User: The target is a carboxypeptidase regulatory-like domain-containing protein from Planctomycetaceae: MSIRREILLWSTVLLLPLAVGCGGTSDQPELGEVTGVVTLDGEPLADARVVFSPVEGGQSSEATTDAQGKYALVYRGEQMGAKIGEHKVFVSTFEEAVLDDFGKPTGGREELVPEQYNRSSTLTVEVKPGDNEIPLDLNS

The starting nanobody is: EVQLQASGGGLVQAGGSLRLSCAASRSNIALYRFGWYRQAPGKQRELVASITSFGRTKYPDSVKGRFAISRDNAENTVYLQMNSLKPEDTAVYYCNTGAYWSPEFWGQGTQVTVSS

Predicted complex (target, then binder):
């Protein structure tokens, strides 16, 4: 008589675990979606690499800005966003030249962003649950 | 400062494959270029693969088509896939990294030995 009720209670409790672990998100930290626009001296900065590195450590998120300076962070693979919490932010346009067979550099892109936003970055932002629109207004 | 740990070397028969890993710590690698180099006893160290921060790769003719460098910024690691290995690929393999604003950093080597 009580066995059926206890089985039903177990089924109800078992349904709670269904809110835990969907496929590729079982090992992932909680992420906030992050988008924004990067400007340098008021002008959209295209083709810039943007990196959000968690202050507490762990995996960073990155993006490359489009022609209008817009970015959307990728955490891993197709997972968008960044870990919840405080991040140090890096922005750079630099791309190293590659040496050809004769030792001469080919390709490459010069750095347009002051080092205070990359190598010596002091720029920090907080990523909150849900959607974050975080403009990066850089000055040379 | 970036710290690099190269691994994945070993003994393999000619025609075999190995995958080397270069794990970075104390910085993420998103803005860094990487290179794989090798040095056989009595030889000069030579570049065998390079990859820019945007993923552009380059190889010398001696390994082109057999070696592939890749990067996984999320795992903070760079790889060298070596296929169709030959005895002349026997060497100590090193990874290095650098950026416009930083000096070069080198990993310790990993031995690759290809038996005929």
């Amino acid at each position: 008589m009580s066995i059926r009720r206890e089985i039903l209670l177990w089924s109800t409790v078992l349904l709670l675990p269904l809110a835990v672990g969907c496929g590729g998100t079982s090992d992932q930290p909680e992420l906030g979606e992050v988008t924004g626009v990067v400007t340098l001296d008021g002008e959209p900065l295209a083709d810039a690499r943007v990196v959000f590195s968690p202050v507490e450590g762990g995996q960073s998120s990155e993006a490359t800005t489009d022609a209008q300076g817009k970015y959307a962070l990728v955490y891993r693979g197709e997972q968008m966003g960044a870990k919840i919490g405080e991040h140090k932010v890096f922005v750079s346009t630099f791309e190293e030249a590659v040496l050809d067979d004769f030792g001469k550099p080919t390709g490459g892109r010069e750095e347009l962003v002051p080092e205070q936003y990359n190598r010596s970055s002091t720029l920090t932002v907080e990523v909150k649950p849900g959607d974050n629109e975080i403009p990066l207004d850089l000055n040379s | 400062e970036v710290q690099l740990q190269a691994s994945g070397g070993g003994l393999v028969q000619a025609g075999g494959s190995l995958r080397l890993s270069c794990a970075a710590s104390r910085s993420n690698i998103a803005l860094y270029r990487f290179g794989w180099y090798r040095q056989a006893p009595g030889k000069q160290r030579e570049l065998v693969a390079s990859i820019t921060s945007f993923g552009r790769t380059k190889y010398p003719d001696s390994v082109k088509g057999r070696f592939a460098i890749s990067r996984d910024n999320a795992e903070n690691t760079v790889y060298l896939q070596m296929n169709s290995l030959k005895p002349e690929d026997t060497a100590v393999y090193y990874c290095n990294t650098g950026a416009y604003w930083s000096p070069e950093f080198w990993g310790q080597g990993t031995q690759v030995t290809v038996s005929s």

Where do they meet?

Advisor: The structures and binding effects described here are computed, not measured. Numbering runs sequentially along each chain, without an antibody scheme. CDR1 lies against target strand residues R49, V51, F90 and S92, CDR2 meets target R49 and E95, and CDR3 reaches target F94, E111 and R119. Each variant is made from, and compared with, the best design so far, called the reference.

User: What does N28→F + Y100→F do?

Advisor: N28 in CDR1 only grazes target V51, S53, S60 and F90, while Y100 in CDR3 rests on target F94 and E111. Computed binding goes up, and both mutations are kept. F28 packs against target F90, and F100 against target F94. Better hydrophobic packing may help, but neither mutation can be credited alone.

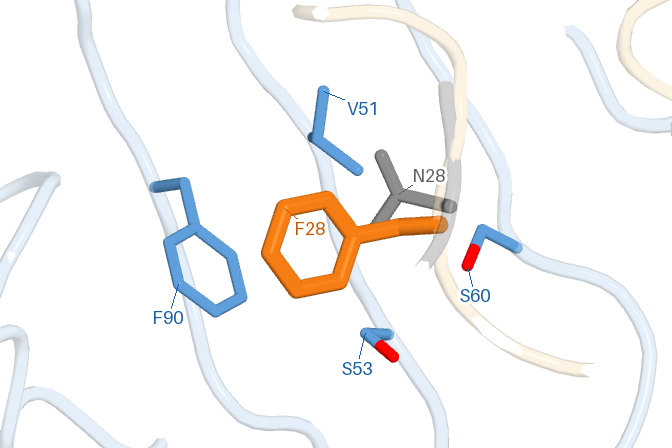
N28→F is shown with the old side chain gray, the new one orange, and target V51, S53, S60 and F90 blue. Only one of the repeated predictions is pictured each time, with dashes for its possible hydrogen bonds; the text follows the consensus of the predictions, so the two can differ.

User: And F100→I?

Advisor: F100 touches target F94. Predicted affinity is about the same, so the reference stays. Isoleucine keeps that contact, suggesting that an aromatic ring is optional here.

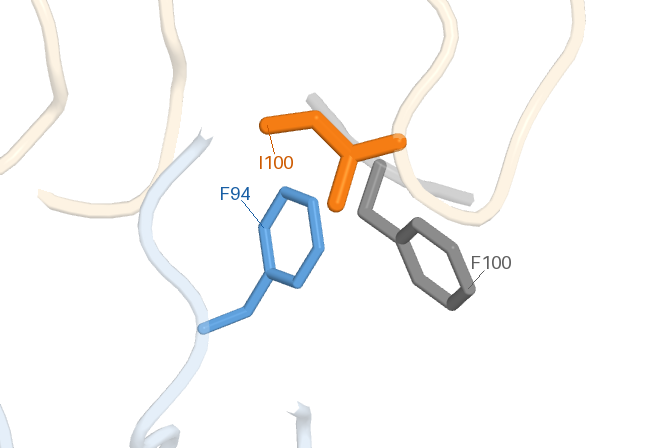
F100→I is shown beside target F94.

User: What about R56→Y?

Advisor: R56 in CDR2 brushes target E95, V98, T106 and G107. Computed binding goes down sharply, and the nanobody cannot be placed reliably. A flexible, positive side chain may suit the acidic surroundings better than a rigid ring.

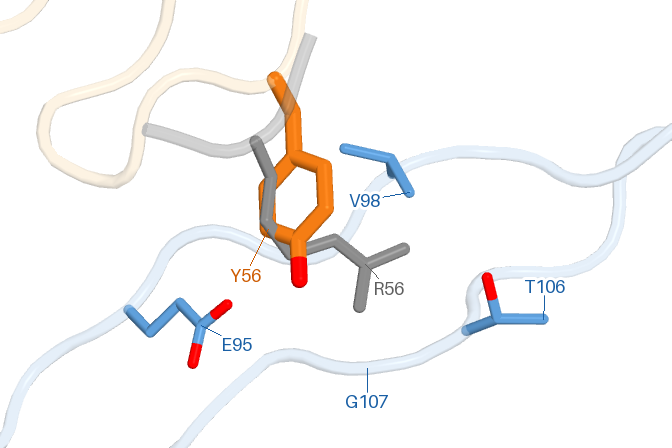
R56→Y is shown with target E95, V98, T106 and G107.

User: How does G98→R fare?

Advisor: G98 in CDR3 makes no lasting target contact. Predicted affinity is much higher, and this becomes the reference. R98 has no steady partner on the target either, although binder F28 gains packing against target V51 and S53. Arginine might shape the loop, but its contacts do not explain the gain.

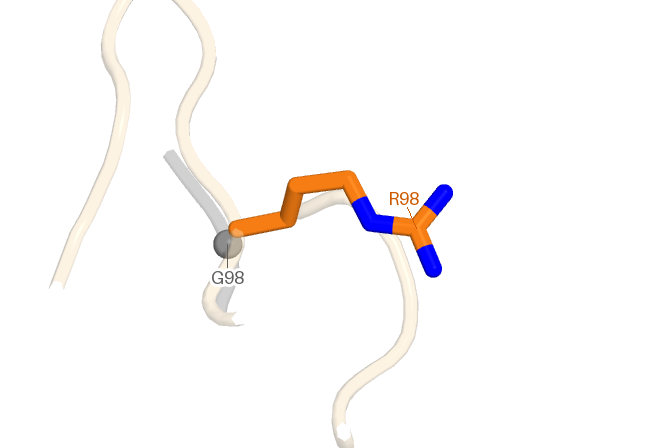
G98→R is shown with no target residue close enough to draw.

User: What happens with S27→N + L31→I?

Advisor: In CDR1, S27 hydrogen-bonds to target S53 and, through its backbone, to target S60. L31 nestles against target R49, V51 and S92. Predicted affinity is far lower, with no dependable pose. The larger amide or isoleucine's earlier branching could disturb the fit; their effects cannot be separated.

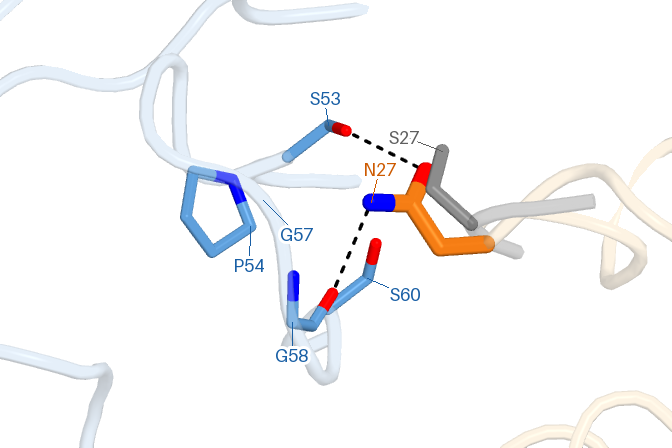
S27→N is shown with target S53, P54, G57, G58 and S60.

User: And A30→G + F100→I?

Advisor: The backbone of A30 in CDR1 hydrogen-bonds to target R49, and F100 now touches target F94 and E111. Computed binding goes down steeply, leaving the new contacts uncertain. F100→I was neutral earlier, so glycine may be loosening CDR1, though that comparison preceded G98→R.

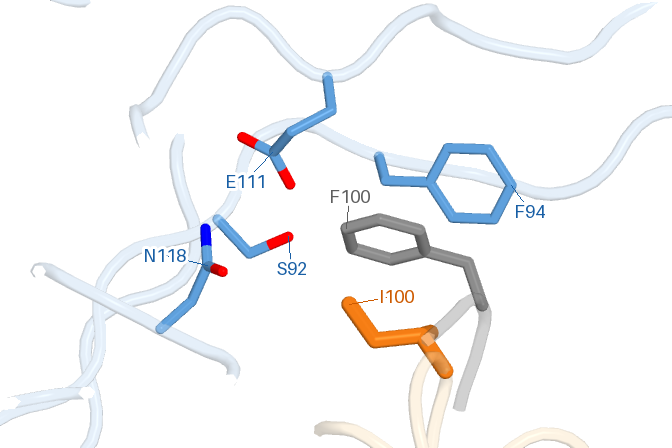
F100→I is shown with target S92, F94, E111 and N118.

User: What about the binder's S53→R?

Advisor: This CDR2 serine hydrogen-bonds through its backbone to target R49, and also bonds to the backbone of target F94. The variant has much lower predicted affinity and no trustworthy pose. Arginine probably crowds the spot and brings positive charge near target R49.

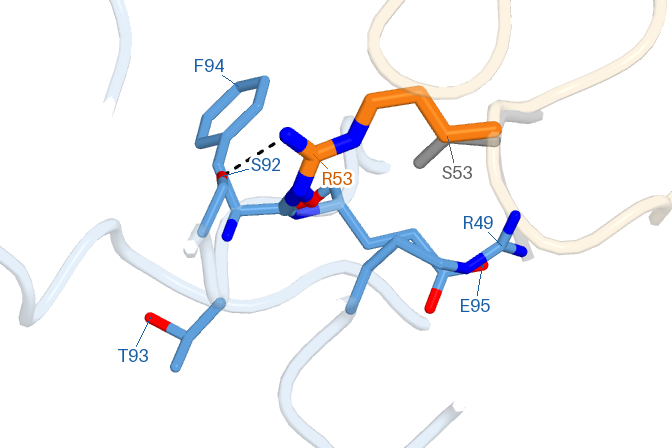
Binder S53→R is shown with target R49, S92, T93, F94 and E95.

User: What does S27→L do?

Advisor: S27 makes its hydrogen bonds to target S53 and S60. Computed binding goes down a long way, and no clear binding position emerges. A bulky, nonpolar side chain seems poorly suited to this polar patch.

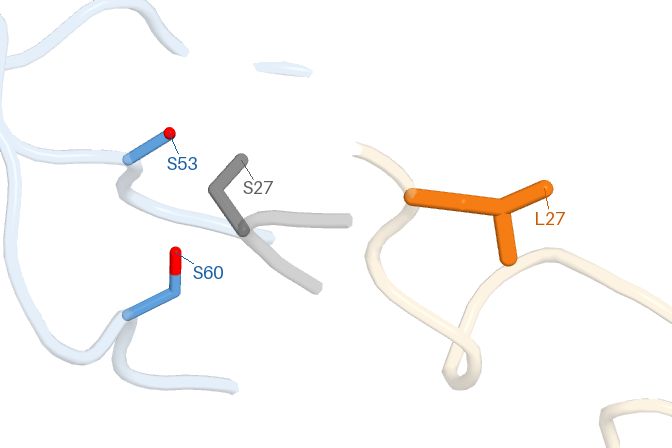
S27→L is laid onto the earlier design's pose beside target S53 and S60.

User: And K58→Y?

Advisor: K58 in CDR2 hydrogen-bonds to the backbone of target L99. Predicted affinity is higher, so Y58 joins the reference. It packs against target L99, and a ring on that hydrophobic residue may be worth more than a hydrogen bond from a flexible lysine.

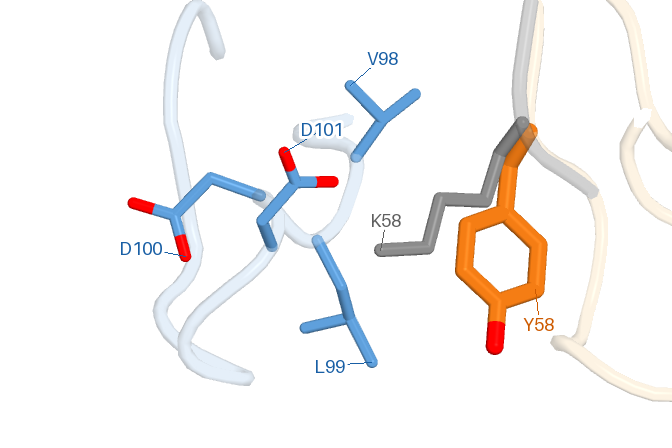
K58→Y is shown with target V98, L99, D100 and D101.

User: How does T52→S + W101→F fare?

Advisor: T52 in CDR2 both packs against and hydrogen-bonds to target E95, while W101 in CDR3 lies on target N118 and R119. Computed binding goes down. Both replacements keep those contacts, and binder R98 gains a salt bridge to target E96. However, binder A30 loses its bond to target R49, binder R56 loses packing against target E95, and binder D61 approaches the like-charged target D101. The smaller side chains may let the interface shift, but neither can be singled out.

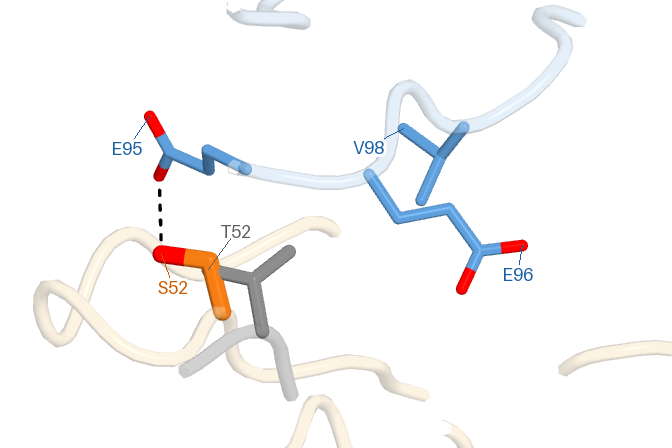
T52→S is shown with target E95, E96 and V98.

User: What about L31→M + R33→Y?

Advisor: L31 contacts target R49, V51 and S92, and R33, also in CDR1, leans on target E96. Predicted affinity is much lower. M31 has no stable contact, Y33 meets target V98, and binder S27, A30 and S53 each lose a hydrogen bond. Together the mutations appear to unseat the loops.

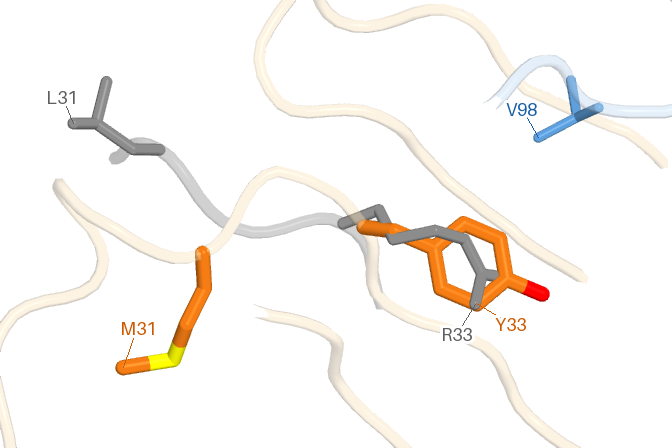
L31→M + R33→Y is shown near target V98, with the old binder laid onto the new pose.

User: And L31→G + Y58→L?

Advisor: L31 sits on target R49, V51 and S92, and Y58 on target L99. Computed binding goes down heavily, without a reliable pose. Removing one side chain and shrinking the other probably costs packing, in unknown proportions.

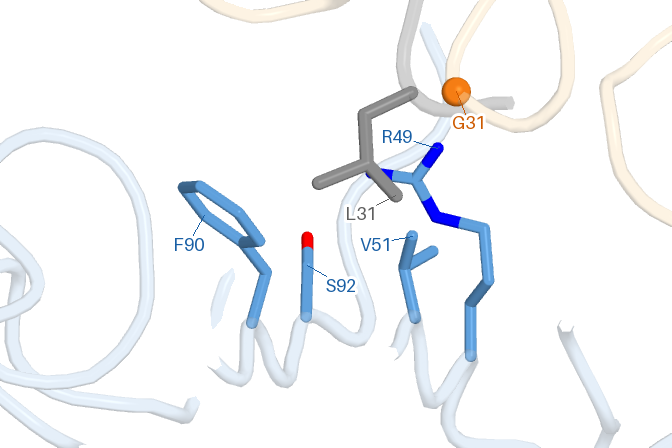
L31→G is shown with target R49, V51, F90 and S92.

User: What happens with F28→Q + A30→F?

Advisor: F28 covers target V51, S53 and F90, while A30 bonds to target R49 and touches target E62. Predicted affinity is far lower, and the placement is uncertain. Glutamine may sacrifice hydrophobic packing, a ring may not fit at position 30, or both.

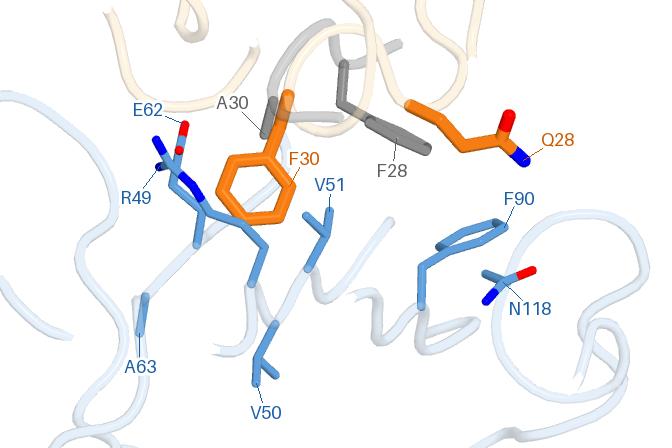
F28→Q + A30→F is shown with target residues including R49, V51, E62 and F90.

User: What does F54→L do?

Advisor: F54 in CDR2 packs among target D47, R49, E95 and R109. Computed binding goes down sharply. Leucine reaches only target R49 and E95, suggesting that a broad, flat ring fits better among these charged side chains.

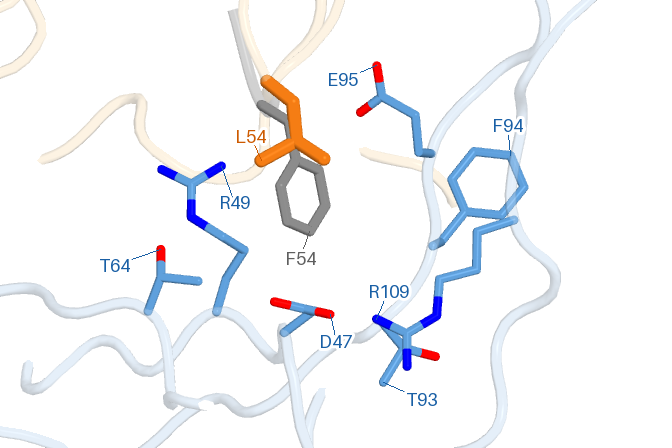
F54→L is shown with target residues including D47, R49, E95 and R109.

User: And F54→A?

Advisor: F54 starts with the same partners. Predicted affinity is again much lower. Alanine touches only target E95, and binder A30 and S53 lose their backbone bonds to target R49, although that serine gains a side-chain bond to it. The ring may help position the arginine.

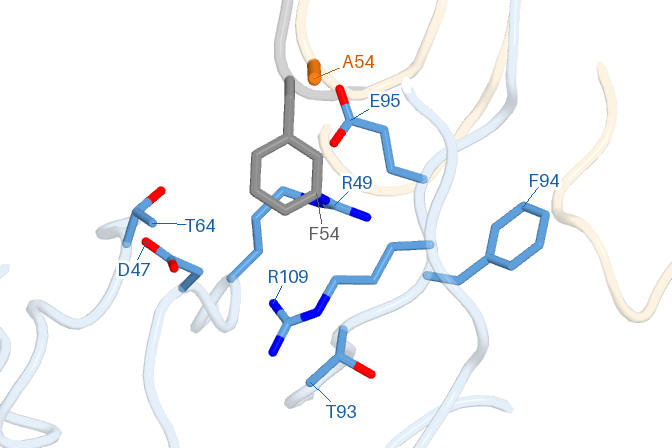
F54→A is shown with target residues including D47, R49, E95 and R109.

User: What about S27→D?

Advisor: S27 bonds to target S53 and S60. Computed binding is essentially unchanged, so the reference keeps serine. D27 retains the backbone bond to target S60 but not the bond to target S53, and binder A30 loses its bond to target R49. A compact, polar side chain may matter more than either lost bond.

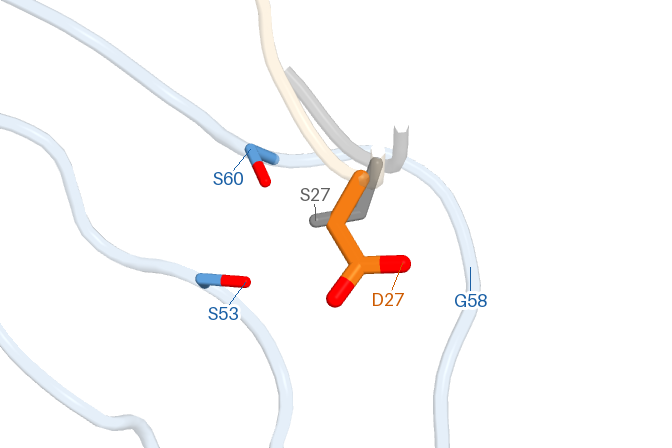
S27→D is shown with target S53, G58 and S60.

User: Which design is best overall?

Advisor: It carries N28→F + K58→Y + G98→R + Y100→F, with a confidently modelled interface and much higher predicted affinity than the start: EVQLQASGGGLVQAGGSLRLSCAASRSFIALYRFGWYRQAPGKQRELVASITSFGRTYYPDSVKGRFAISRDNAENTVYLQMNSLKPEDTAVYYCNTRAFWSPEFWGQGTQVTVSS

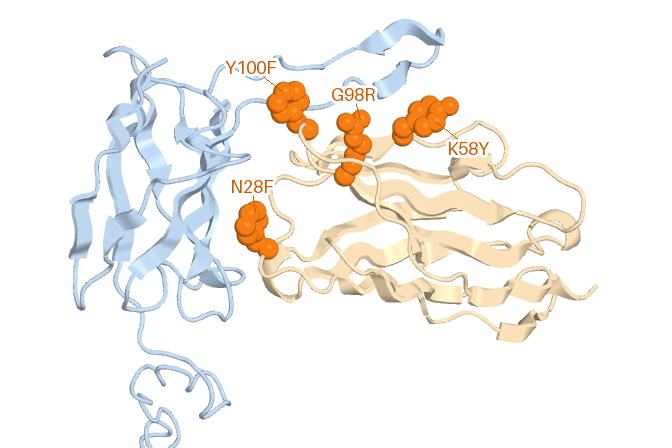
The whole complex is shown with the target pale blue, the binder pale orange and the changed side chains as orange spheres.

User: What does this target want from a binder?

Advisor: The predictions favor hydrophobic CDR1 packing around target V51, supplied by F28 and L31, alongside a small A30 and serine or aspartate at 27. In CDR2 they favor a small S53 and aromatic F54 at target R49, a hydrogen-bonding T52 and positive R56 at target E95, and Y58 against target L99. In CDR3 they favor arginine over glycine at 98, accept phenylalanine or isoleucine at 100 against target F94, and retain W101 against target N118 and R119.

They argue against leucine at binder position 27, arginine at 53, tyrosine at 56 and losing the ring at 54. Changes at 28, 30, 31, 33, 52 and 101 also call for caution, though that evidence comes only from paired mutations.